Designing a nanobody against a DinB family protein

The target is a DinB family protein: MNRPGAVGALLDIYEQAITDLQNVIQTIPDNVLTDIIDEKTTNEDCKSIQAILSHVVSAGYSYAISIHNGKGHVMERPNRIFHVTIAEYLNDLTNVFLFTENVFREIKDDELEQYDDSLKIKTGWGQLYDIEQLTEHAIVHILRHKRQIEKIKSGKLN

The starting nanobody, numbered sequentially like the target and not by an antibody scheme: QVQLVESGGGLVQTGDSLRLSCAASGRTSSIYAMGWFRQAPGKERELVAAILWKVGIRYYADFAKGRFTISRDNAKNMLYLRMSSLKPEDTAVYYCAASTTFIVFFKPEEFDYWGQGTQVTVSS

Here is the predicted structure of the unmutated complex.
């Protein structure tokens, strides 16, 4: 799909990132999801493929909700959900993108950049982002965890 | 097709609590969002609260925060609105609504199915 404008370009890239992650995980057996990858890690988000995917979905909603609430809405973040099937994660990733796409319906190209810190979005980790920066962060976040899962598939689970 | 039936309205006094119910039937698997709207005499229909059914995300209008709670029972296909600390300005017809598409703005035109409404009257 080739959406118009700068908003359209970001959404096209995000959709491709989501699709790429879905392609990587669709071949993973359901019974592998909960396998502990690194017993030594203290990061609960990295202990299993299930934990990684639940984190990715939760973070995706959080980025989109932050943008939406920055426009004056008040939407609560969802609770993190841990699934036992890959099919459920494929569906969640589709829904995260659809939710994000709908948030962007009210966002114009000239709203992507913001130079006034008082009008920026305060992220959950304390930084001030404009919509473009947060969307780029969301896209890279998908790609980082895709790379992480690819490494797990090729090395550690074999 | 989805059918929505509200219940639980009535006459109450300022400060009272009331729970509205909405029973959904028909093709309920196609529901992506449900919400409560209200319409007072001489005013436009306005959102009270909504749930994105597939993901469980809740949304409240400013006047509803801290006083109203939206909830659901997936097994029974029921939507609820618990209203507490009721005020005369809460007097309105309350409507249950459902959307078969993913929505984030909760405008009335985004909802495909509507109940008949239930009257809530709050006396001083």
């Amino acid at each position: 799909m080739n959406r118009p404008g700068a908003v359209g370009a970001l959404l096209d890239i995000y959709e491709q990132a989501i699709t790429d992650l879905q392609n990587v995980i669709q071949t993973i057996p359901d019974n592998v999801l909960t396998d502990i990858i690194d017993e030594k890690t203290t990061n609960e988000d990295c202990k299993s493929i299930q934990a990684i995917l639940s984190h990715v979905v939760s973070a995706g909603y959080s980025y989109a909700i932050s943008i939406h609430n920055g426009k004056g809405h008040v939407m609560e973040r969802p609770n993190r959900i841990f699934h036992v099937t890959i099919a459920e994660y494929l569906n969640d990733l589709t829904n995260v993108f659809l939710f994000t796409e709908n948030v962007f319906r009210e966002i114009k190209d000239d709203e992507l950049e913001q130079y006034d810190d008082s009008l920026k979005i305060k992220t959950g980790w304390g930084q001030l982002y404009d919509i473009e920066q947060l969307t780029e962060h969301a896209i890279v976040h998908i790609l980082r965890h895709k790379r992480q899962i690819e490494k797990i598939k090729s090395g550690k689970l074999n | 097709q989805v059918q929505l039936v509200e219940s639980g309205g009535g006459l109450v006094q300022t400060g009272d609590s009331l729970r509205l119910s909405c029973a959904a039937s028909g093709r309920t698997s196609s529901i992506y969002a449900m919400g409560w709207f209200r319409q007072a005499p001489g005013k436009e229909r306005e959102l009270v609260a909504a749930i994105l059914w597939k993901v469980g995300i809740r949304y409240y209008a400013d006047f509803a925060k801290g006083r109203f709670t939206i909830s659901r029972d997936n097994a029974k296909n029921m939507l609820y609105l618990r209203m507490s600390s009721l005020k005369p300005e809460d007097t309105a017809v309350y409507y249950c609504a459902a959307s078969t598409t993913f929505i984030v703005f909760f405008k009335p035109e985004e909802f495909d199915y509507w109940g008949q409404g239930t009257q809530v009257t709050v006396s001083s």

Every structure and outcome here is a computational prediction, and none comes from an experiment.

The first design is V55P+R58K, both in the binder's CDR2 loop. V55 rests against target Y61, and R58 makes a backbone-to-backbone hydrogen bond with target E76. Should we expect the binder to improve?

Result: No, expect a decline, so the starting sequence remains the current lead. No reliable bound structure emerges, leaving no contacts to explain the loss.

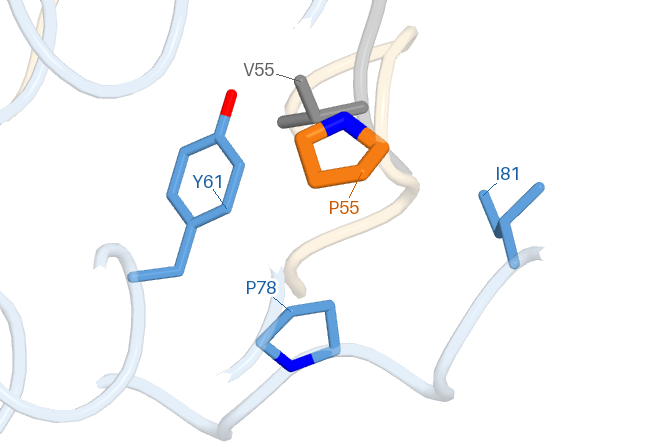
V55P beside target Y61, P78 and I81, with the old side chain gray, the new one orange and target residues blue. Each close-up shows one of several predicted models, with close polar atoms joined by dashes; the description keeps to bonds found in a majority of the models.

V104M+F105Y changes CDR3. V104 hydrogen-bonds through its backbone to target H68 and nestles among target H68, F99, N102 and V103, while F105 lies against target H68, R105 and E106. Would binding suffer?

Result: Yes, predicted binding suffers badly, and the pose becomes uncertain. Methionine may be too long for valine's niche, or tyrosine's hydroxyl may be hard to accommodate.

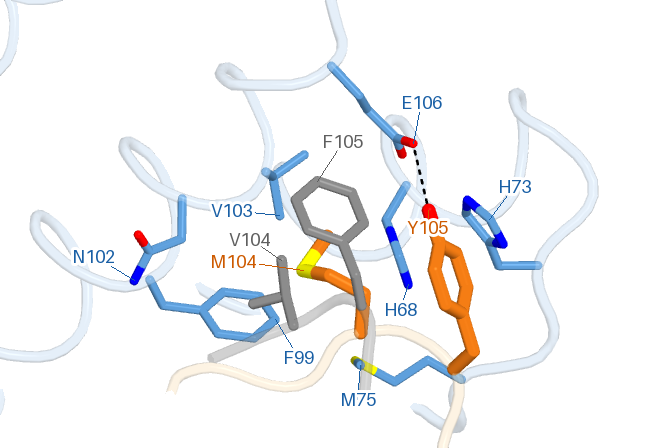
V104M+F105Y among target H68, F99, N102, V103 and E106.

V55T+R58T+P108V+E110D replaces the CDR2 residues touching target Y61 and E76, plus two CDR3 residues with no lasting target contact. How does predicted affinity change?

Result: It falls steeply, with no dependable pose. Threonine puts a polar group where valine meets an aromatic ring, and removing P108 could reshape CDR3; either might contribute.

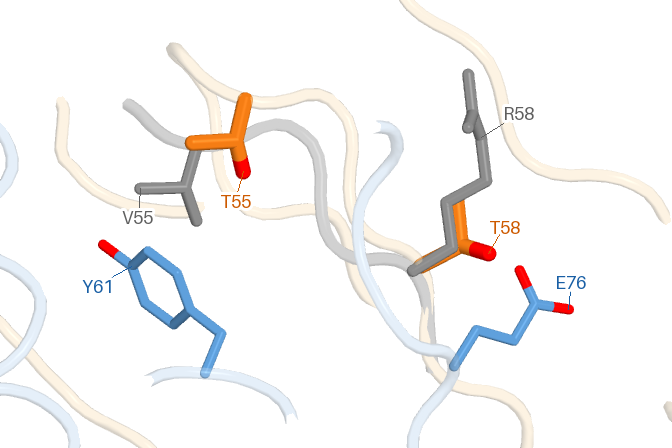
V55T+R58T overlaid on the current lead's pose, with target Y61 and E76.

I57M+V104H alters both loops. In CDR2, I57 sits among target Y61, I65, M75, P78 and F99, while V104 fits between target H68 and F99. Is binding better or worse than in the current lead?

Result: Far worse, as predicted, and the binder cannot be placed with confidence. Both positions lose a branched hydrophobic side chain, which probably disturbs a close fit.

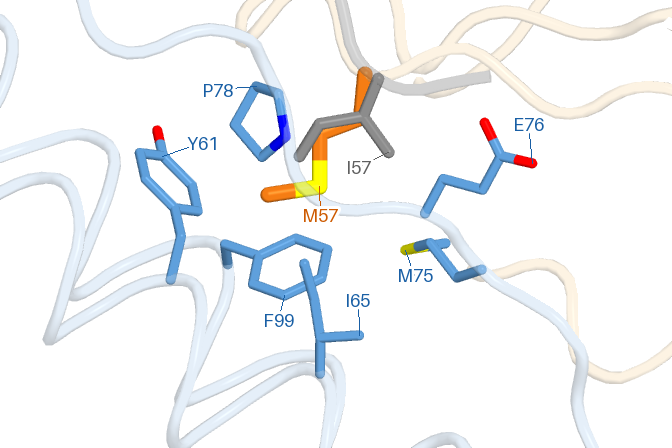
I57M surrounded by target Y61, I65, M75, P78 and F99.

In L52G+F106L, the CDR2 leucine being replaced touches target F99, and the CDR3 phenylalanine touches target M75. Tighter or looser binding?

Result: Much looser in the prediction, without a settled pose. Both substitutions remove nonpolar surface, and glycine may also make CDR2 too flexible.

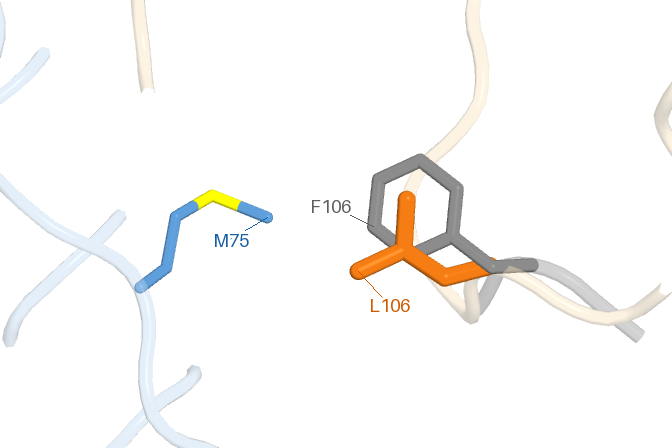
F106L next to target M75.

V104L+F105Y returns to the CDR3 pair that lies against target H68 and the helix carrying target V103 and E106. If we introduce it, should we expect an improvement?

Result: No, expect a large decline, with the binding geometry unresolved. Even leucine may be too large at binder position 104, but F105Y accompanies both this and V104M, so the tyrosine could equally be responsible.

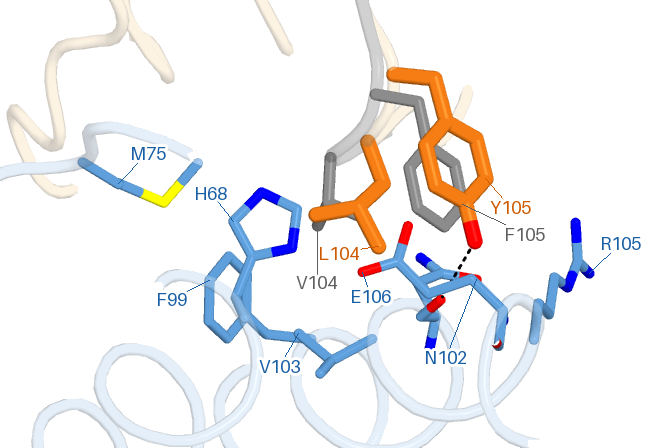
V104L+F105Y with target H68, F99, V103, R105 and E106.

L52F+I57Y+Y59V+F106M reaches across the site. L52 and I57 share target F99, Y59 in CDR2 lies along target H73, V74 and M75, and F106 also meets target M75. Would binding suffer?

Result: Yes, modelled binding suffers greatly, and no clear pose remains. New rings at binder positions 52 and 57 may crowd one area while valine leaves a gap in another.

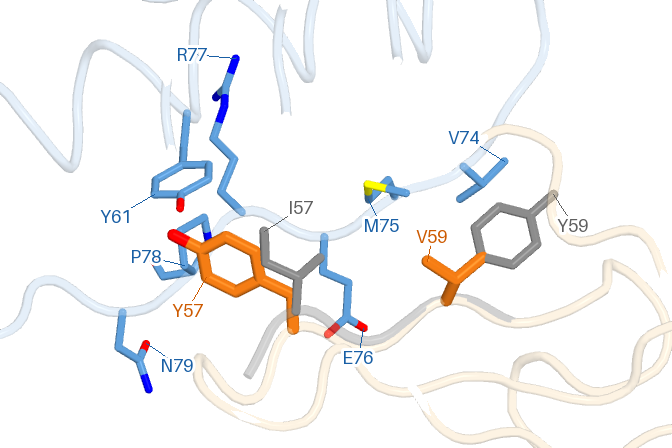
I57Y+Y59V placed on the current lead's pose, near target Y61, V74, M75 and P78.

L52F+R58H+Y59F+F106Y affects binder residues that contact, respectively, target F99, the backbone of target E76, target H73 through M75, and target M75. What happens to predicted affinity?

Result: It drops sharply, and the complex is poorly defined. Extra bulk beside target F99 or a hydroxyl beside nonpolar target M75 could be costly, but the four effects cannot be separated.

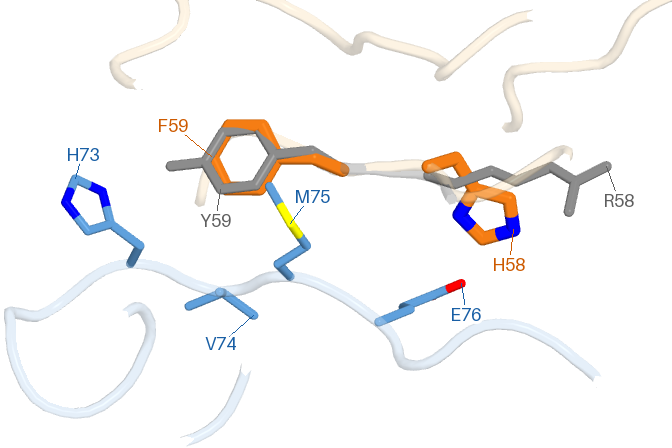
R58H+Y59F overlaid on the current lead's pose, with target H73, V74, M75 and E76.

L52V+V55I+R58P+F105R changes the CDR2 partners of target F99, Y61 and E76, along with the CDR3 ring beside target H68, R105 and E106. Does it bind better or worse?

Result: Far worse is the prediction, with no trustworthy pose. Proline lacks a backbone NH and could disrupt the pairing with target E76, while the new arginine may be repelled by target R105.

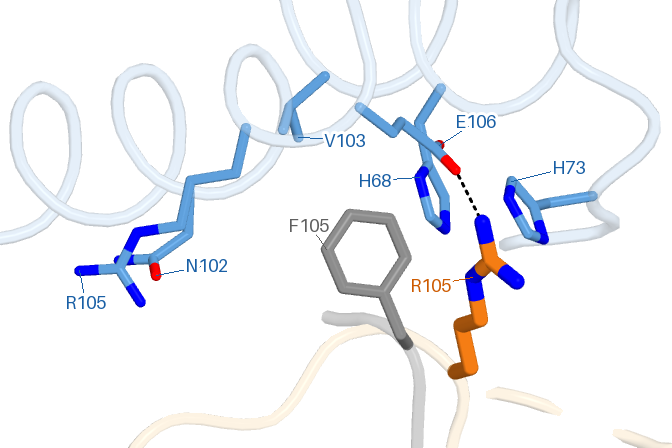
Binder F105R near target H68, H73, R105 and E106.

L52K+I57R replaces two CDR2 side chains that touch target F99, with I57 also reaching target Y61, I65, M75 and P78. Tighter or looser?

Result: Much looser binding is expected, and the binder finds no consistent position. The likely cost is burying positive charges against a largely hydrophobic patch.

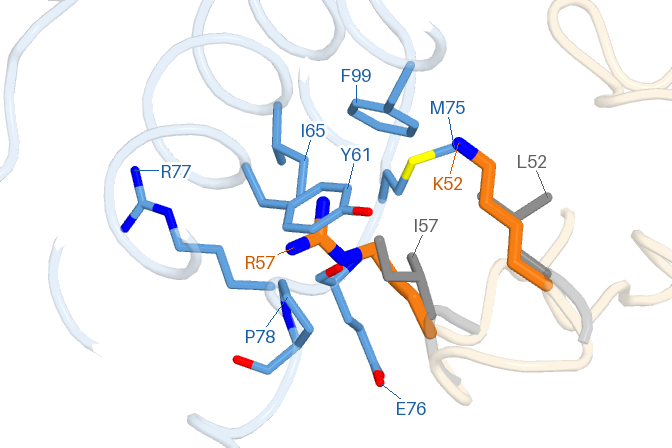
L52K+I57R set on the current lead's pose, with target Y61, I65, M75, P78 and F99.

I57F+Y59F changes the binder's isoleucine in that same patch and its tyrosine along target H73, V74 and M75. Should we expect the binder to improve?

Result: No, expect a steep decline and an uncertain pose. Being hydrophobic is apparently not enough: a ring may not fit where isoleucine does, or the tyrosine hydroxyl may matter.

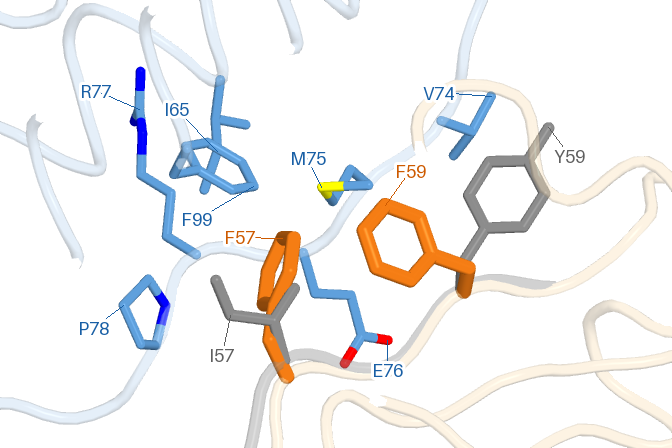
I57F+Y59F overlaid on the current lead's pose, with target I65, V74, M75, P78 and F99.

V55G+I57L+Y59F+F105I alters V55 on target Y61, I57 in the hydrophobic patch, Y59 beside target H73 and F105 against target H68. Would binding suffer?

Result: Yes, predicted binding suffers heavily, with no reliable structure to inspect. Glycine and isoleucine offer less surface than the residues they replace, and leucine branches differently, so packing may loosen in several places.

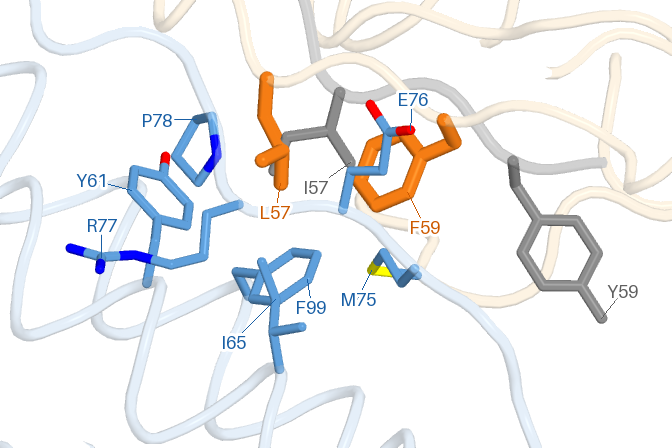
I57L+Y59F with target Y61, I65, M75, P78 and F99.

R58K+F106L changes the binder residue paired with the backbone of target E76 and the ring resting on target M75. How does predicted affinity respond?

Result: It falls, and the starting sequence is still the current lead. K58 now only grazes target E76, and L106 hardly reaches target M75. Binder E110 gains a salt bridge to target R105, which apparently does not make up for them.

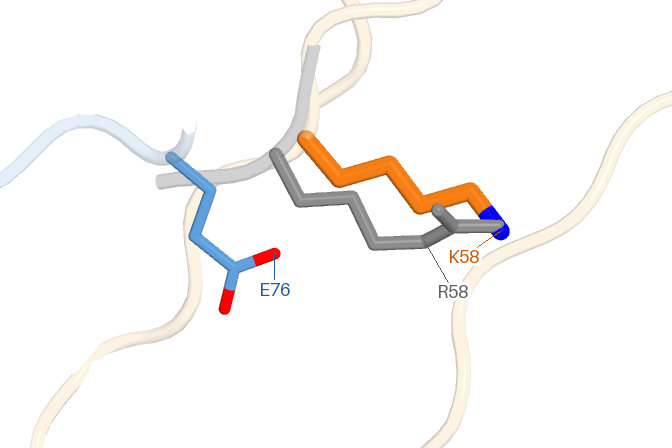
R58K beside target E76.

F102L+F105W changes two CDR3 rings. F102 lies on target N95 and F99, with a backbone hydrogen bond to target N102, and F105 meets target H68, R105 and E106. Better or worse than the current lead?

Result: Better predicted binding, and this design becomes the current lead. L102 sits against target L98 and N102. W105 contacts target H68, K71, V103 and E106, and hydrogen-bonds to the backbone of target N102 and V103. Binder K107 gains a salt bridge to target E106, and target H68 gains packing from binder Y59 while losing it from V104. Leucine may suit the helix surface, and tryptophan adds a hydrogen-bond donor, but neither can take sole credit.

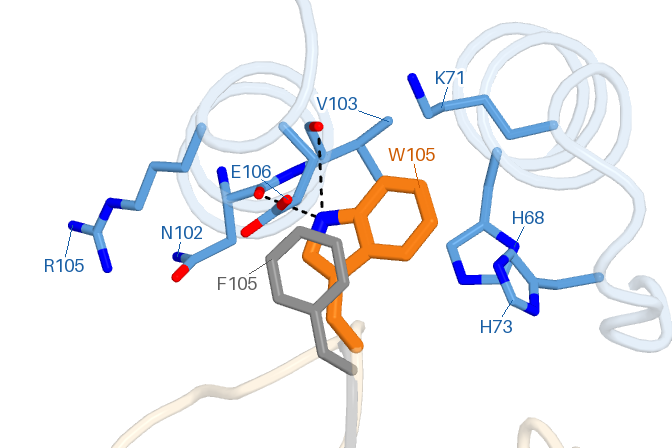
F105W among target H68, K71, N102, V103 and E106.

A33S+V55P pairs a substitution in CDR1, where A33 has no persistent target contact, with one at the valine touching target Y61. Tighter or looser?

Result: Tighter, as modelled, and both substitutions join the current lead. P55 touches target P78 as well as Y61, while S33 makes no regular contact. Binder I57 loses target Y61, and R58 loses a salt bridge to target E76. Proline may add packing and steady the loop, yet V55P+R58K fares worse on the starting sequence, so the accompanying substitutions seem to matter.

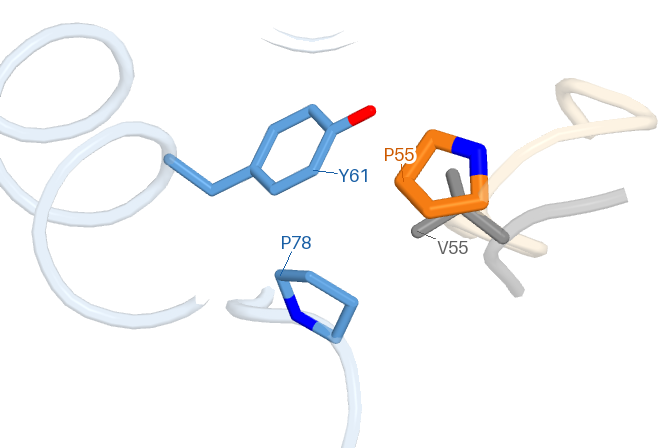
V55P with target Y61 and P78.

Now consider I57K+R58L+Y59R+L102I. In the current lead, I57 touches target M75, P78 and F99, and R58 just brushes target E76. Y59 lies along target H73 through M75 and hydrogen-bonds to that histidine, while L102 meets target L98, F99 and N102. Should we expect an improvement?

Result: No, expect a large decline, with no convincing pose. As with I57R, a charge in the hydrophobic patch is a plausible cause, and losing the Y59 ring may add to it.

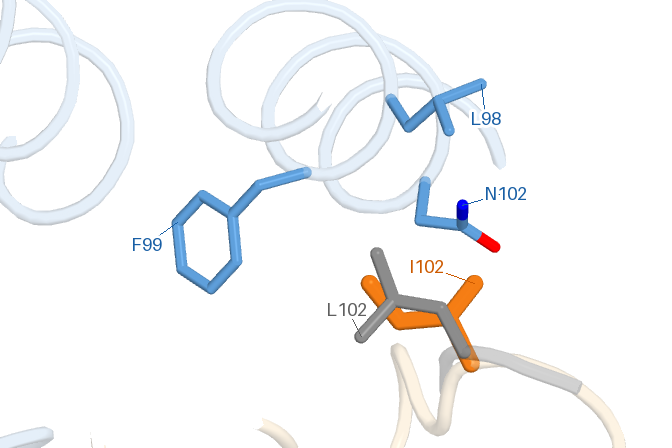
L102I placed on the current lead's pose, beside target L98, F99 and N102.

P55Y+V104H replaces the proline on target Y61 and P78, and the valine that touches target F99, N102 and V103 while its backbone bonds to target H68. Would binding suffer?

Result: Yes, computed binding suffers severely, and the pose is unresolved. Both compact residues become aromatic ones, which may not fit. V104H also appears in an earlier steep decline, though never alone.

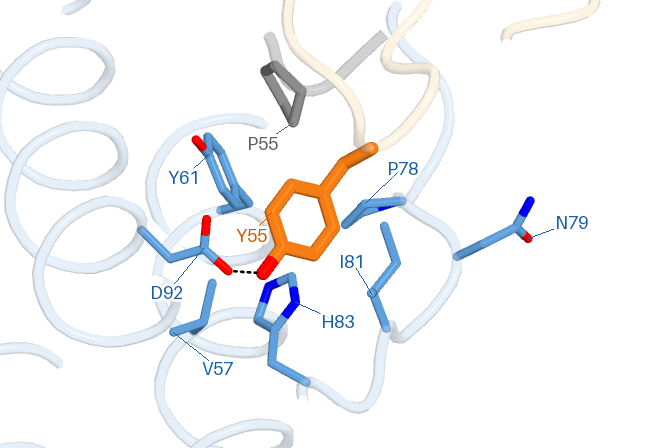
P55Y near target Y61, P78, N79 and I81.

K54E+R58K+I103S+W105F spans both loops. In CDR2, K54 only skims target N91 and N95, as R58 does target E76. In CDR3, I103 has no stable contact, while W105 lies against target H68, K71, V103 and E106 and bonds to the helix backbone. Which way does predicted affinity move?

Result: It rises, making this the current lead. K58 pairs backbone to backbone with target E76, as framework Y60 now does with target V74, and I57 regains target Y61 and I65. F105 contacts target H68, H73, R105 and E106, E54 grazes target N91, and S103 has no steady partner. Lost are Y59's contact with target V74, L102's with target F99, and K107's salt bridge to target E106. Closer pairing with the target strand may outweigh these losses, though no single substitution can be credited.

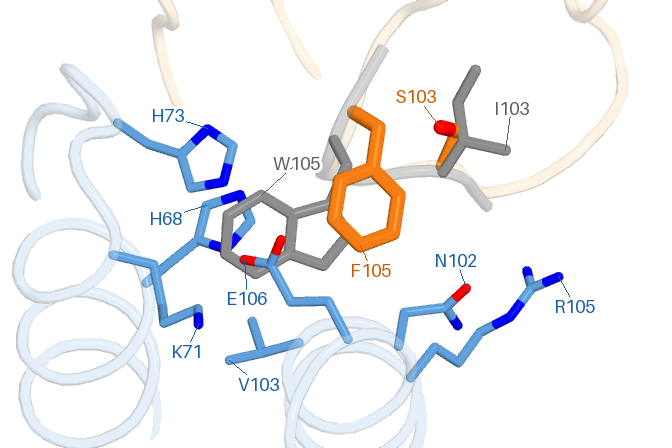
I103S+W105F with target H68, K71, H73, R105 and E106.

This design is the overall best and is predicted to bind far better than the start. It carries A33S+K54E+V55P+R58K+F102L+I103S, with position 105 back to phenylalanine, and its interface is modelled with confidence.

Its sequence is: QVQLVESGGGLVQTGDSLRLSCAASGRTSSIYSMGWFRQAPGKERELVAAILWEPGIKYYADFAKGRFTISRDNAKNMLYLRMSSLKPEDTAVYYCAASTTLSVFFKPEEFDYWGQGTQVTVSS

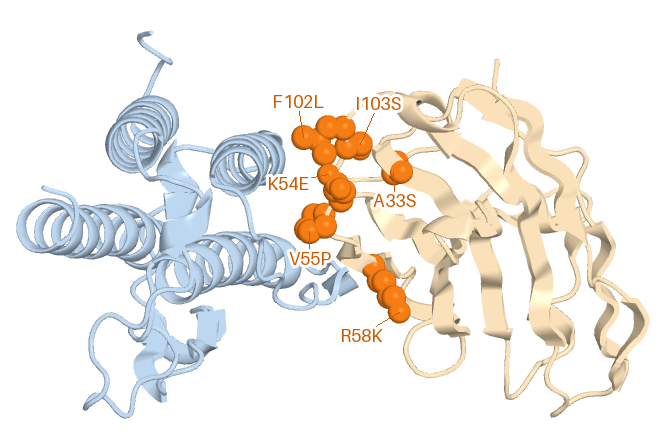
The final complex, with the target pale blue, the binder pale orange and side chains that differ from the start as orange spheres.

Against this target, the predictions favor compact hydrophobic side chains in CDR2: L52 on target F99, P55 on target Y61 and P78, and I57 amid target Y61, I65, M75, P78 and F99. Beside them, binder positions 58 and 60 pair through their backbones with target E76 and V74. That pairing seems to matter more than choosing lysine or arginine at 58, since R58K appears in both gains and losses. Binder Y59 supplies a ring and a hydrogen bond at target H73, and framework K65 rests on target V74.

In CDR3, the predictions favor leucine at 102 against target L98 and N102, a small branched valine at 104, phenylalanine or tryptophan at 105 beside target H68 and E106, and phenylalanine at 106 on target M75. Every design replacing binder L52, I57, Y59, V104 or F106 is predicted to bind worse, although each carries several substitutions. The safest reading is to keep those residues and to avoid charge or extra bulk in the hydrophobic patch, larger side chains at 104, and changes that disturb the backbone pairing.